Target, a putative NUDIX hydrolase: MSVKNFVRVIIQNEKGELLVIFEKKWNCWVFPGGKIEPNEAPLEAAKREAFEETNLVIEDLEIVAEKVFSGKNQSCIGYLVKVNRYSGEVKNKELEKIADIKFKQIDYEFAVNRLFYAIEF

Starting nanobody, numbered sequentially: EVQLQASGGGLVQAGGSLRLSCAASGRTEGINAMAWFRQAPGKEREFVTAIDVFSGKTSYTDSVKGRFTISRDNAKNTVYLEMNSLKPEDTAVYYCATNVLDDDEDDEDWTLYNYWGQGTQVTVSS

A model of the two together, with the target as the first chain:
Amino acid sequence: MSVKNFVRVIIQNEKGELLVIFEKKWNCWVFPGGKIEPNEAPLEAAKREAFEETNLVIEDLEIVAEKVFSGKNQSCIGYLVKVNRYSGEVKNKELEKIADIKFKQIDYEFAVNRLFYAIEF
Amino acid sequence: EVQLQASGGGLVQAGGSLRLSCAASGRTEGINAMAWFRQAPGKEREFVTAIDVFSGKTSYTDSVKGRFTISRDNAKNTVYLEMNSLKPEDTAVYYCATNVLDDDEDDEDWTLYNYWGQGTQVTVSS
Repeated sequence: MSVKNFVRVIIQNEKGELLVIFEKKWNCWVFPGGKIEPNEAPLEAAKREAFEETNLVIEDLEIVAEKVFSGKNQSCIGYLVKVNRYSGEVKNKELEKIADIKFKQIDYEFAVNRLFYAIEF
Repeated sequence: EVQLQASGGGLVQAGGSLRLSCAASGRTEGINAMAWFRQAPGKEREFVTAIDVFSGKTSYTDSVKGRFTISRDNAKNTVYLEMNSLKPEDTAVYYCATNVLDDDEDDEDWTLYNYWGQGTQVTVSS
């Protein structure tokens, strides 16, 4: 099996809060995102995952960080994508996988510096 | 499998200092980050600090900035937590954890802290 690269998306509202989702499988909060599909660019994956998970249409995207994750035999790249403009209303579109979606007050620099990794509050 | 052994906890007076250590053993290939979490009685576990193994970049929760320092032994898979100016609200069980990419797992979330130590008790008296 090959390890896929992945994206995580930072969506910030007018109050400065960041959008997070609670994933049932891993019982934790994460930024919206997921695996990059074959022949898909990181920014394309960001748009797709945001819409599929949260119903938001995201635009004006910027990769603000990338990191290589190393395993025993394989590696992958994580991309952290900043969203400068979004539209639509938040809806949980993956009820089987996602238990909750909300905006939470999370410091932006803390998010960028830590949040390739799952969010533990 | 990765095993984590945390040590260095104890009883200390407010304003005092402690140094925790966490040694990783077993299949330590693929450790991407090492972190400290803590859990006070009746509270949810909370993130304290982490260090990225390859970049050395660190992060801290706000309540410990300037008082706690995470570091890593370059020659070993061991991290340390230097805790200074301790306060009663720092009382908790401190857990170390690692992010390890498990090549054997399909559809794994590569961002999880997936190996955890048993914890070490820190008690700060006033």

All structures and outcomes here come from computer predictions of the interface, and none has been confirmed by experiment.

## Candidate 1

Binder Asn32 contacts target Phe69 and the Ser70 backbone, Phe54 grazes Lys67 and Ser70, Asn99 meets Tyr117, and Asp106 meets Met1. What follows from N32Q, F54Q, N99S and D106V?

Prediction: Binding is greatly reduced in the model, so the starting design stays. No reliable pose emerges, and the four mutations cannot be judged separately.

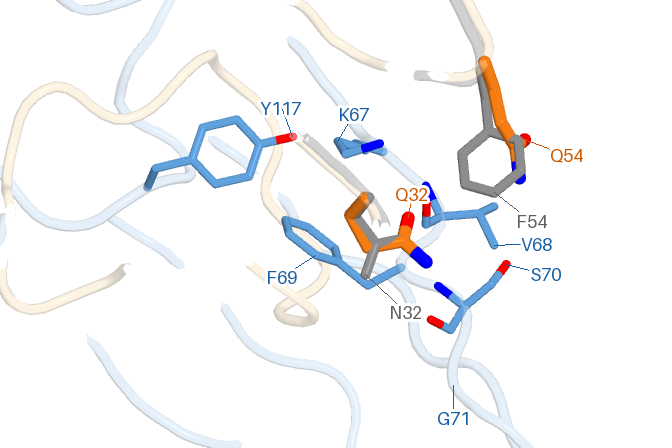
N32Q and F54Q overlaid on the earlier pose, with old side chains gray, new ones orange, and target residues, including Lys67, Phe69 and Ser70, blue. Here and below, any dashes link polar atoms that lie close in one sampled model; only those that persist from model to model count as bonds in the text.

## Candidate 2

In the binder's CDR3 loop, Asp104 forms a salt bridge with target Lys72. What does D104S do?

Prediction: Predicted binding is essentially unchanged, and the mutation is not kept. Serine makes no lasting contact, suggesting that this bridge contributes little, as is common for charge pairs exposed to water.

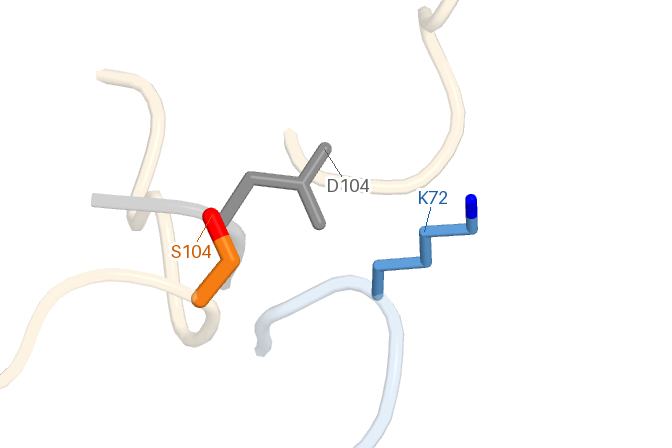
D104S beside target Lys72.

## Candidate 3

Tyr113 in CDR3 rests against target Tyr117. How does Y113E, trading a ring for a negative charge, fare?

Prediction: It is favored by the calculation and becomes the best design so far. Glu113 only brushes target Trp26, but the pose shifts. Binder Asp109 now pairs with target Lys35 instead of Arg8, and binder Trp110 gains hydrogen bonds to Lys4 and Lys35. Binder Asp104 and Asp107 lose their salt bridges. The benefit probably comes from this rearrangement more than from glutamate's own contact.

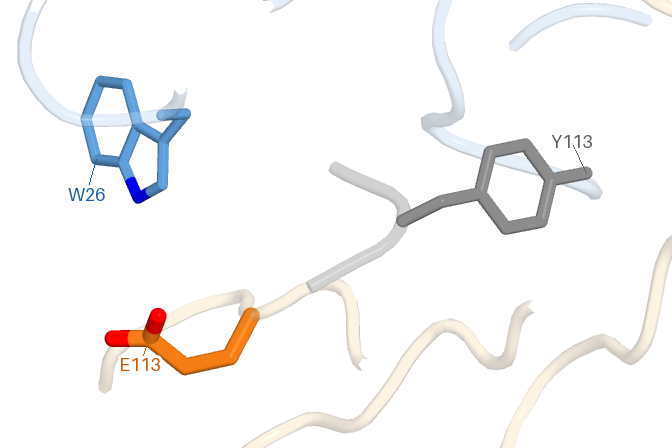
Y113E near target Trp26, with the old binder overlaid on the new pose.

## Candidate 4

In CDR2, Asp52 forms a salt bridge with target Lys67 and Ser59 grazes target Phe110, while binder Ala35 and Asp107 lack steady partners. What about A35V, D52Y, S59F and D107V?

Prediction: The candidate is predicted to bind far worse and has no dependable pose. Losing the Lys67 bridge is one possible cause.

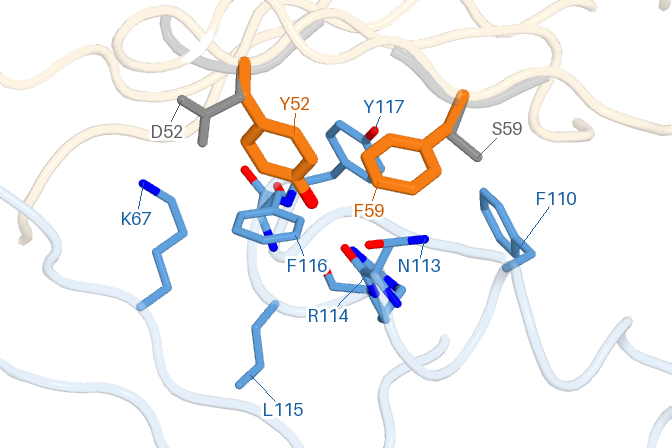
D52Y and S59F overlaid on the earlier pose, near target Lys67, Phe110 and Tyr117.

## Candidate 5

Binder Asp103 hydrogen-bonds to the target backbone from Lys72 to Gln74, and binder Asn114 skims Cys28 and Ala118. What if D103Q and N114M join D52G and S59V, at the positions facing target Lys67 and Phe110?

Prediction: The calculation strongly disfavors the set and cannot place it reliably. Removing two engaged aspartates may be responsible, though no mutation is isolated.

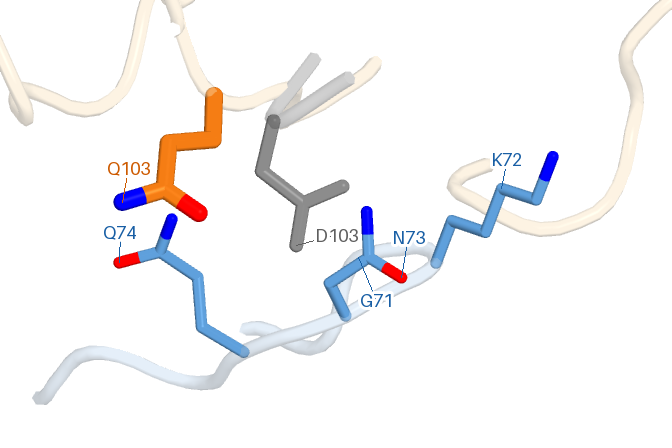
D103Q overlaid on the earlier pose, beside target Gly71 through Gln74.

## Candidate 6

Leu112 in CDR3 lies against target Phe69. What is the effect of L112Y alone?

Prediction: Predicted binding is sharply reduced. The new contacts are uncertain, but a rigid ring with a polar tip may fit this hydrophobic spot less well than leucine.

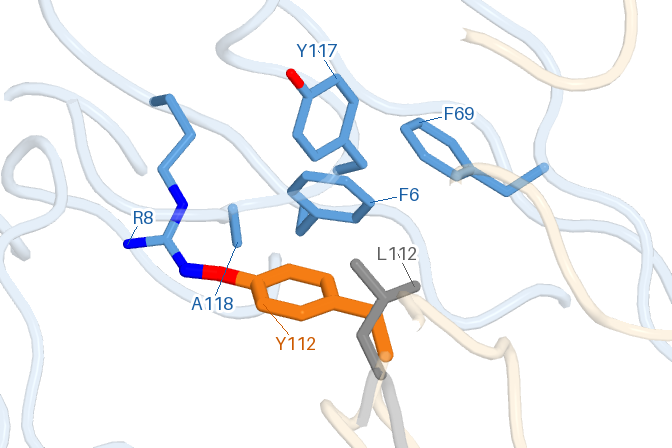
L112Y among target Phe6, Arg8, Phe69 and Tyr117.

## Candidate 7

Binder Glu29 touches target Lys72, Ile51 grazes Tyr117, Asp103 holds the Gly71 to Gln74 loop, and Asn114 skims Cys28 and Ala118. How do E29F, I51D, D103S and N114E fare?

Prediction: They are heavily disfavored by the calculation, leaving no trustworthy pose. Serine may fail to replace aspartate's hydrogen bonds, and a charge at the usually buried position 51 could disturb the nanobody's fold.

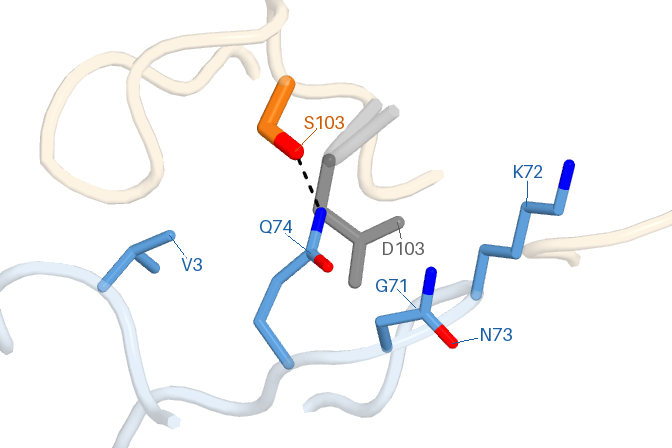
D103S with target Val3 and Gly71 through Gln74.

## Candidate 8

Leu101 in CDR3 nestles against target Phe69, Ser70, Gly71 and Cys76. What happens with L101S?

Prediction: This candidate is predicted to bind much worse, and its placement is unresolved. Small, polar serine probably cannot cover the surface that leucine buries.

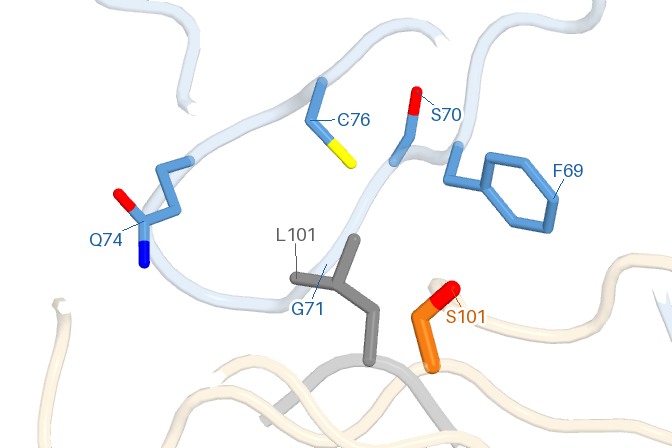
L101S facing target Phe69, Ser70, Gly71 and Cys76.

## Candidate 9

Binder Asn32 contacts target Phe69 and Ser70, Ala50 and Ser59 lightly touch Tyr117 and Phe110 respectively, and Asp103 holds the Lys72 loop. What comes of N32R, A50L, S59L and D103R?

Prediction: Predicted binding is greatly reduced, without a credible pose. Long arginines may be unable to reproduce the hydrogen bonds of short side chains, although the leucines could also contribute.

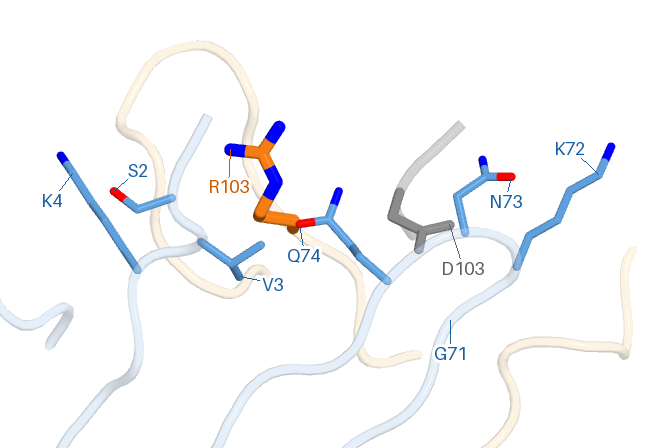
D103R overlaid on the earlier pose, near target Ser2 through Lys4 and Gly71 through Gln74.

## Candidate 10

Binder Asp52 pairs with target Lys67, Leu101 covers the Phe69 patch, Asp104 grazes Lys72 and Asn73, and Asp107 has no steady partner. What do D52K, L101R, D104R and D107T do?

Prediction: The calculation strongly disfavors them and yields no reliable contacts. Plausible causes include repulsion from target Lys67 and a charge placed on a hydrophobic patch.

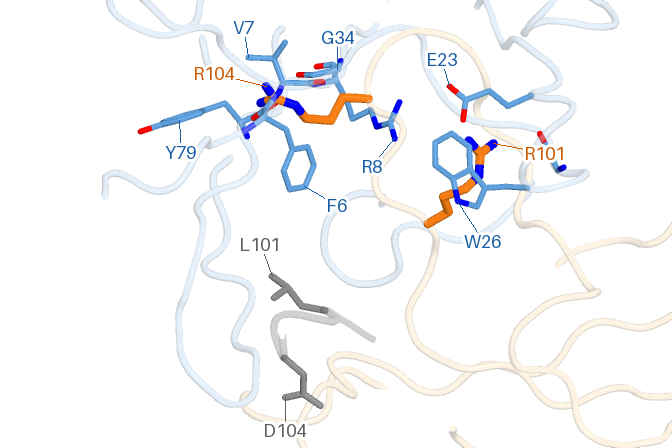
D104R and L101R overlaid on the earlier pose, with target Phe6, Arg8, Glu23 and Trp26.

## Candidate 11

Binder Asn32 and Leu112 both touch target Phe69, Asp104 skims the Lys72 loop, and Asp109 pairs with Lys35. How does the design respond to N32Q, D104N, D109S and L112T?

Prediction: It is predicted to bind far worse, with no settled pose. Poorer packing around Phe69 or the missing charge pair could explain this.

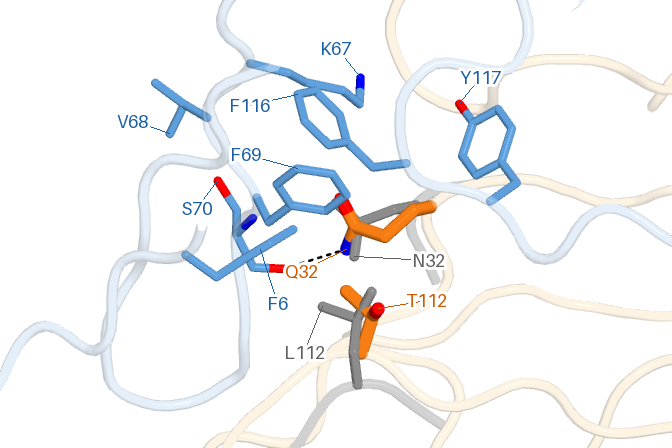
N32Q and L112T around target Phe6, Phe69, Ser70 and Tyr117.

## Candidate 12

Binder Ala35 has no steady contact, Asn99 meets target Tyr117, Leu101 covers the Phe69 patch, and Glu108 grazes Gln74. What results from A35M, N99L, L101F and E108D?

Prediction: Predicted binding is improved, and all four join Y113E in the best design so far. Leu99 reaches target Phe69 as well as Tyr117, Phe101 adds Ser75 to leucine's contacts, Asp108 meets Lys4, and Met35 has no steady partner. Binder Trp110 and Trp116 gain contacts with target Val3 and Glu120, while the Lys35 bridge is lost. Broader hydrophobic packing is a likely reason, but no single mutation can be credited.

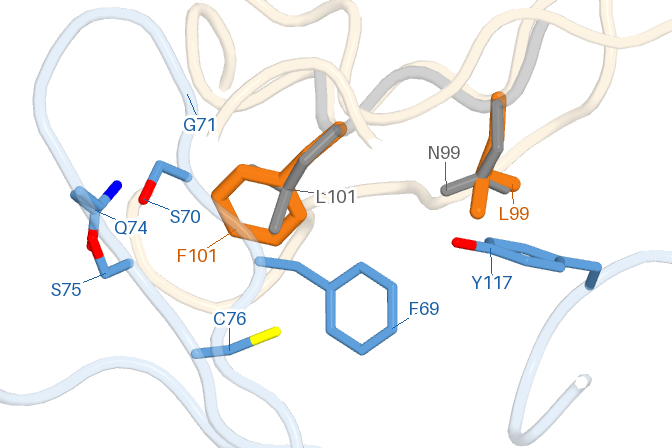
L101F and N99L with target Phe69, Ser75, Cys76 and Tyr117.

## Candidate 13

Binder Leu112 now sits against target Phe6 and Phe69. What does L112W bring?

Prediction: The mutation is disfavored by the calculation, so leucine stays. Tryptophan keeps both contacts and adds target Trp26, and the Lys35 bridge returns. However, binder Leu99, Glu113 and Trp116 lose their respective contacts with Phe69, Trp26 and Glu120. The large ring may gain its place at its neighbors' expense.

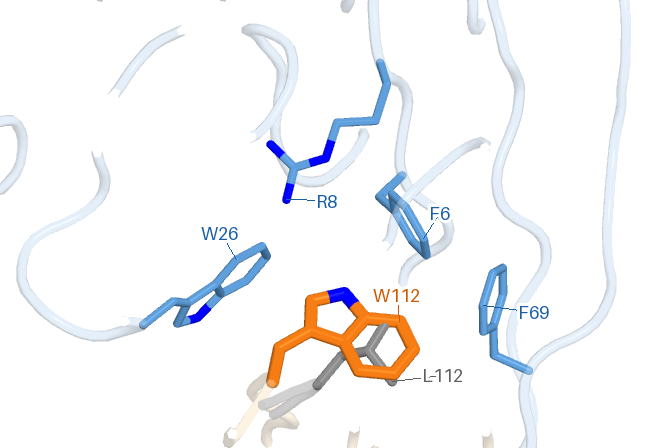
L112W among target Phe6, Arg8, Trp26 and Phe69.

## Candidate 14

Asn114 in CDR3 only skims target Trp26, Cys28 and Ala118. How does N114M fare by itself?

Prediction: It is predicted to bind better and becomes the best design so far. Met114 lies against target Trp26, as binder Leu99 and Leu112 now do, the latter adding a backbone hydrogen bond. Binder Trp110, Glu113 and Trp116 release Val3, Trp26 and Glu120 respectively. Flexible, nonpolar methionine probably helps enclose the Trp26 ring. The same mutation appears in candidate 5, so a disfavored set says little about each member.

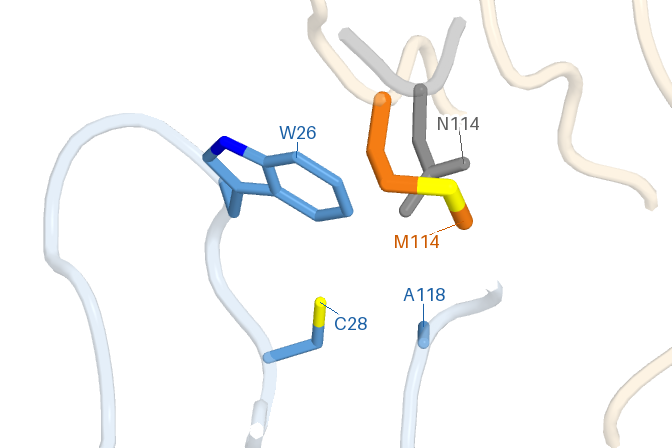
N114M beside target Trp26, Cys28 and Ala118.

## Candidate 15

Asp107 in CDR3 makes no lasting target contact. What does D107S change?

Prediction: Predicted binding is about the same, and aspartate stays. Ser107 makes a backbone hydrogen bond with target Gln74, while binder Asp103 loses its packing against Lys72. The two changes may offset each other.

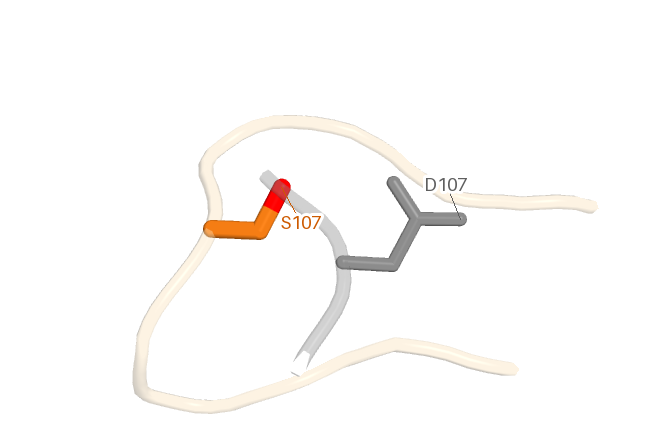
D107S, with the old binder overlaid on the new pose and no target residue close enough to draw.

## What the predictions favor

The best design overall carries A35M, N99L, L101F, E108D, Y113E and N114M, and is predicted to bind far better than the start: EVQLQASGGGLVQAGGSLRLSCAASGRTEGINAMMWFRQAPGKEREFVTAIDVFSGKTSYTDSVKGRFTISRDNAKNTVYLEMNSLKPEDTAVYYCATLVFDDDEDDDDWTLEMYWGQGTQVTVSS

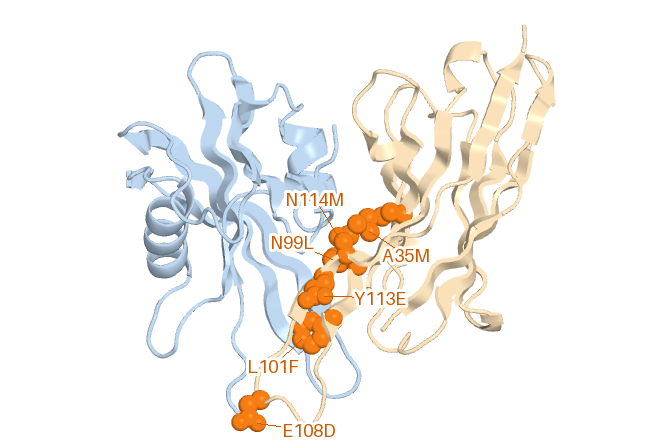
The final complex, with the target pale blue, the binder pale orange and the mutated side chains as orange spheres.

The predictions favor hydrophobic CDR3 side chains against the target's aromatic Phe6, Trp26 and Phe69: leucine at 99 and 112, phenylalanine at 101 and methionine at 114, alongside the unvaried Trp110. Glutamate is preferred to tyrosine at 113 and ends up paired with target Lys25.

Short polar side chains complete the final model. Binder Asn32 and Asp103 hydrogen-bond to the target backbone at Ser70 and Lys72 to Gln74, while binder Asp52 and Asp109 pair with Lys67 and Lys35. Keeping these four looks prudent, although they are only mutated in combinations. The charges at binder positions 104 and 107 appear dispensable.

The calculation argues most directly against serine at 101 and against tyrosine or tryptophan at 112, so the shape of each nonpolar side chain seems to matter along with its hydrophobicity.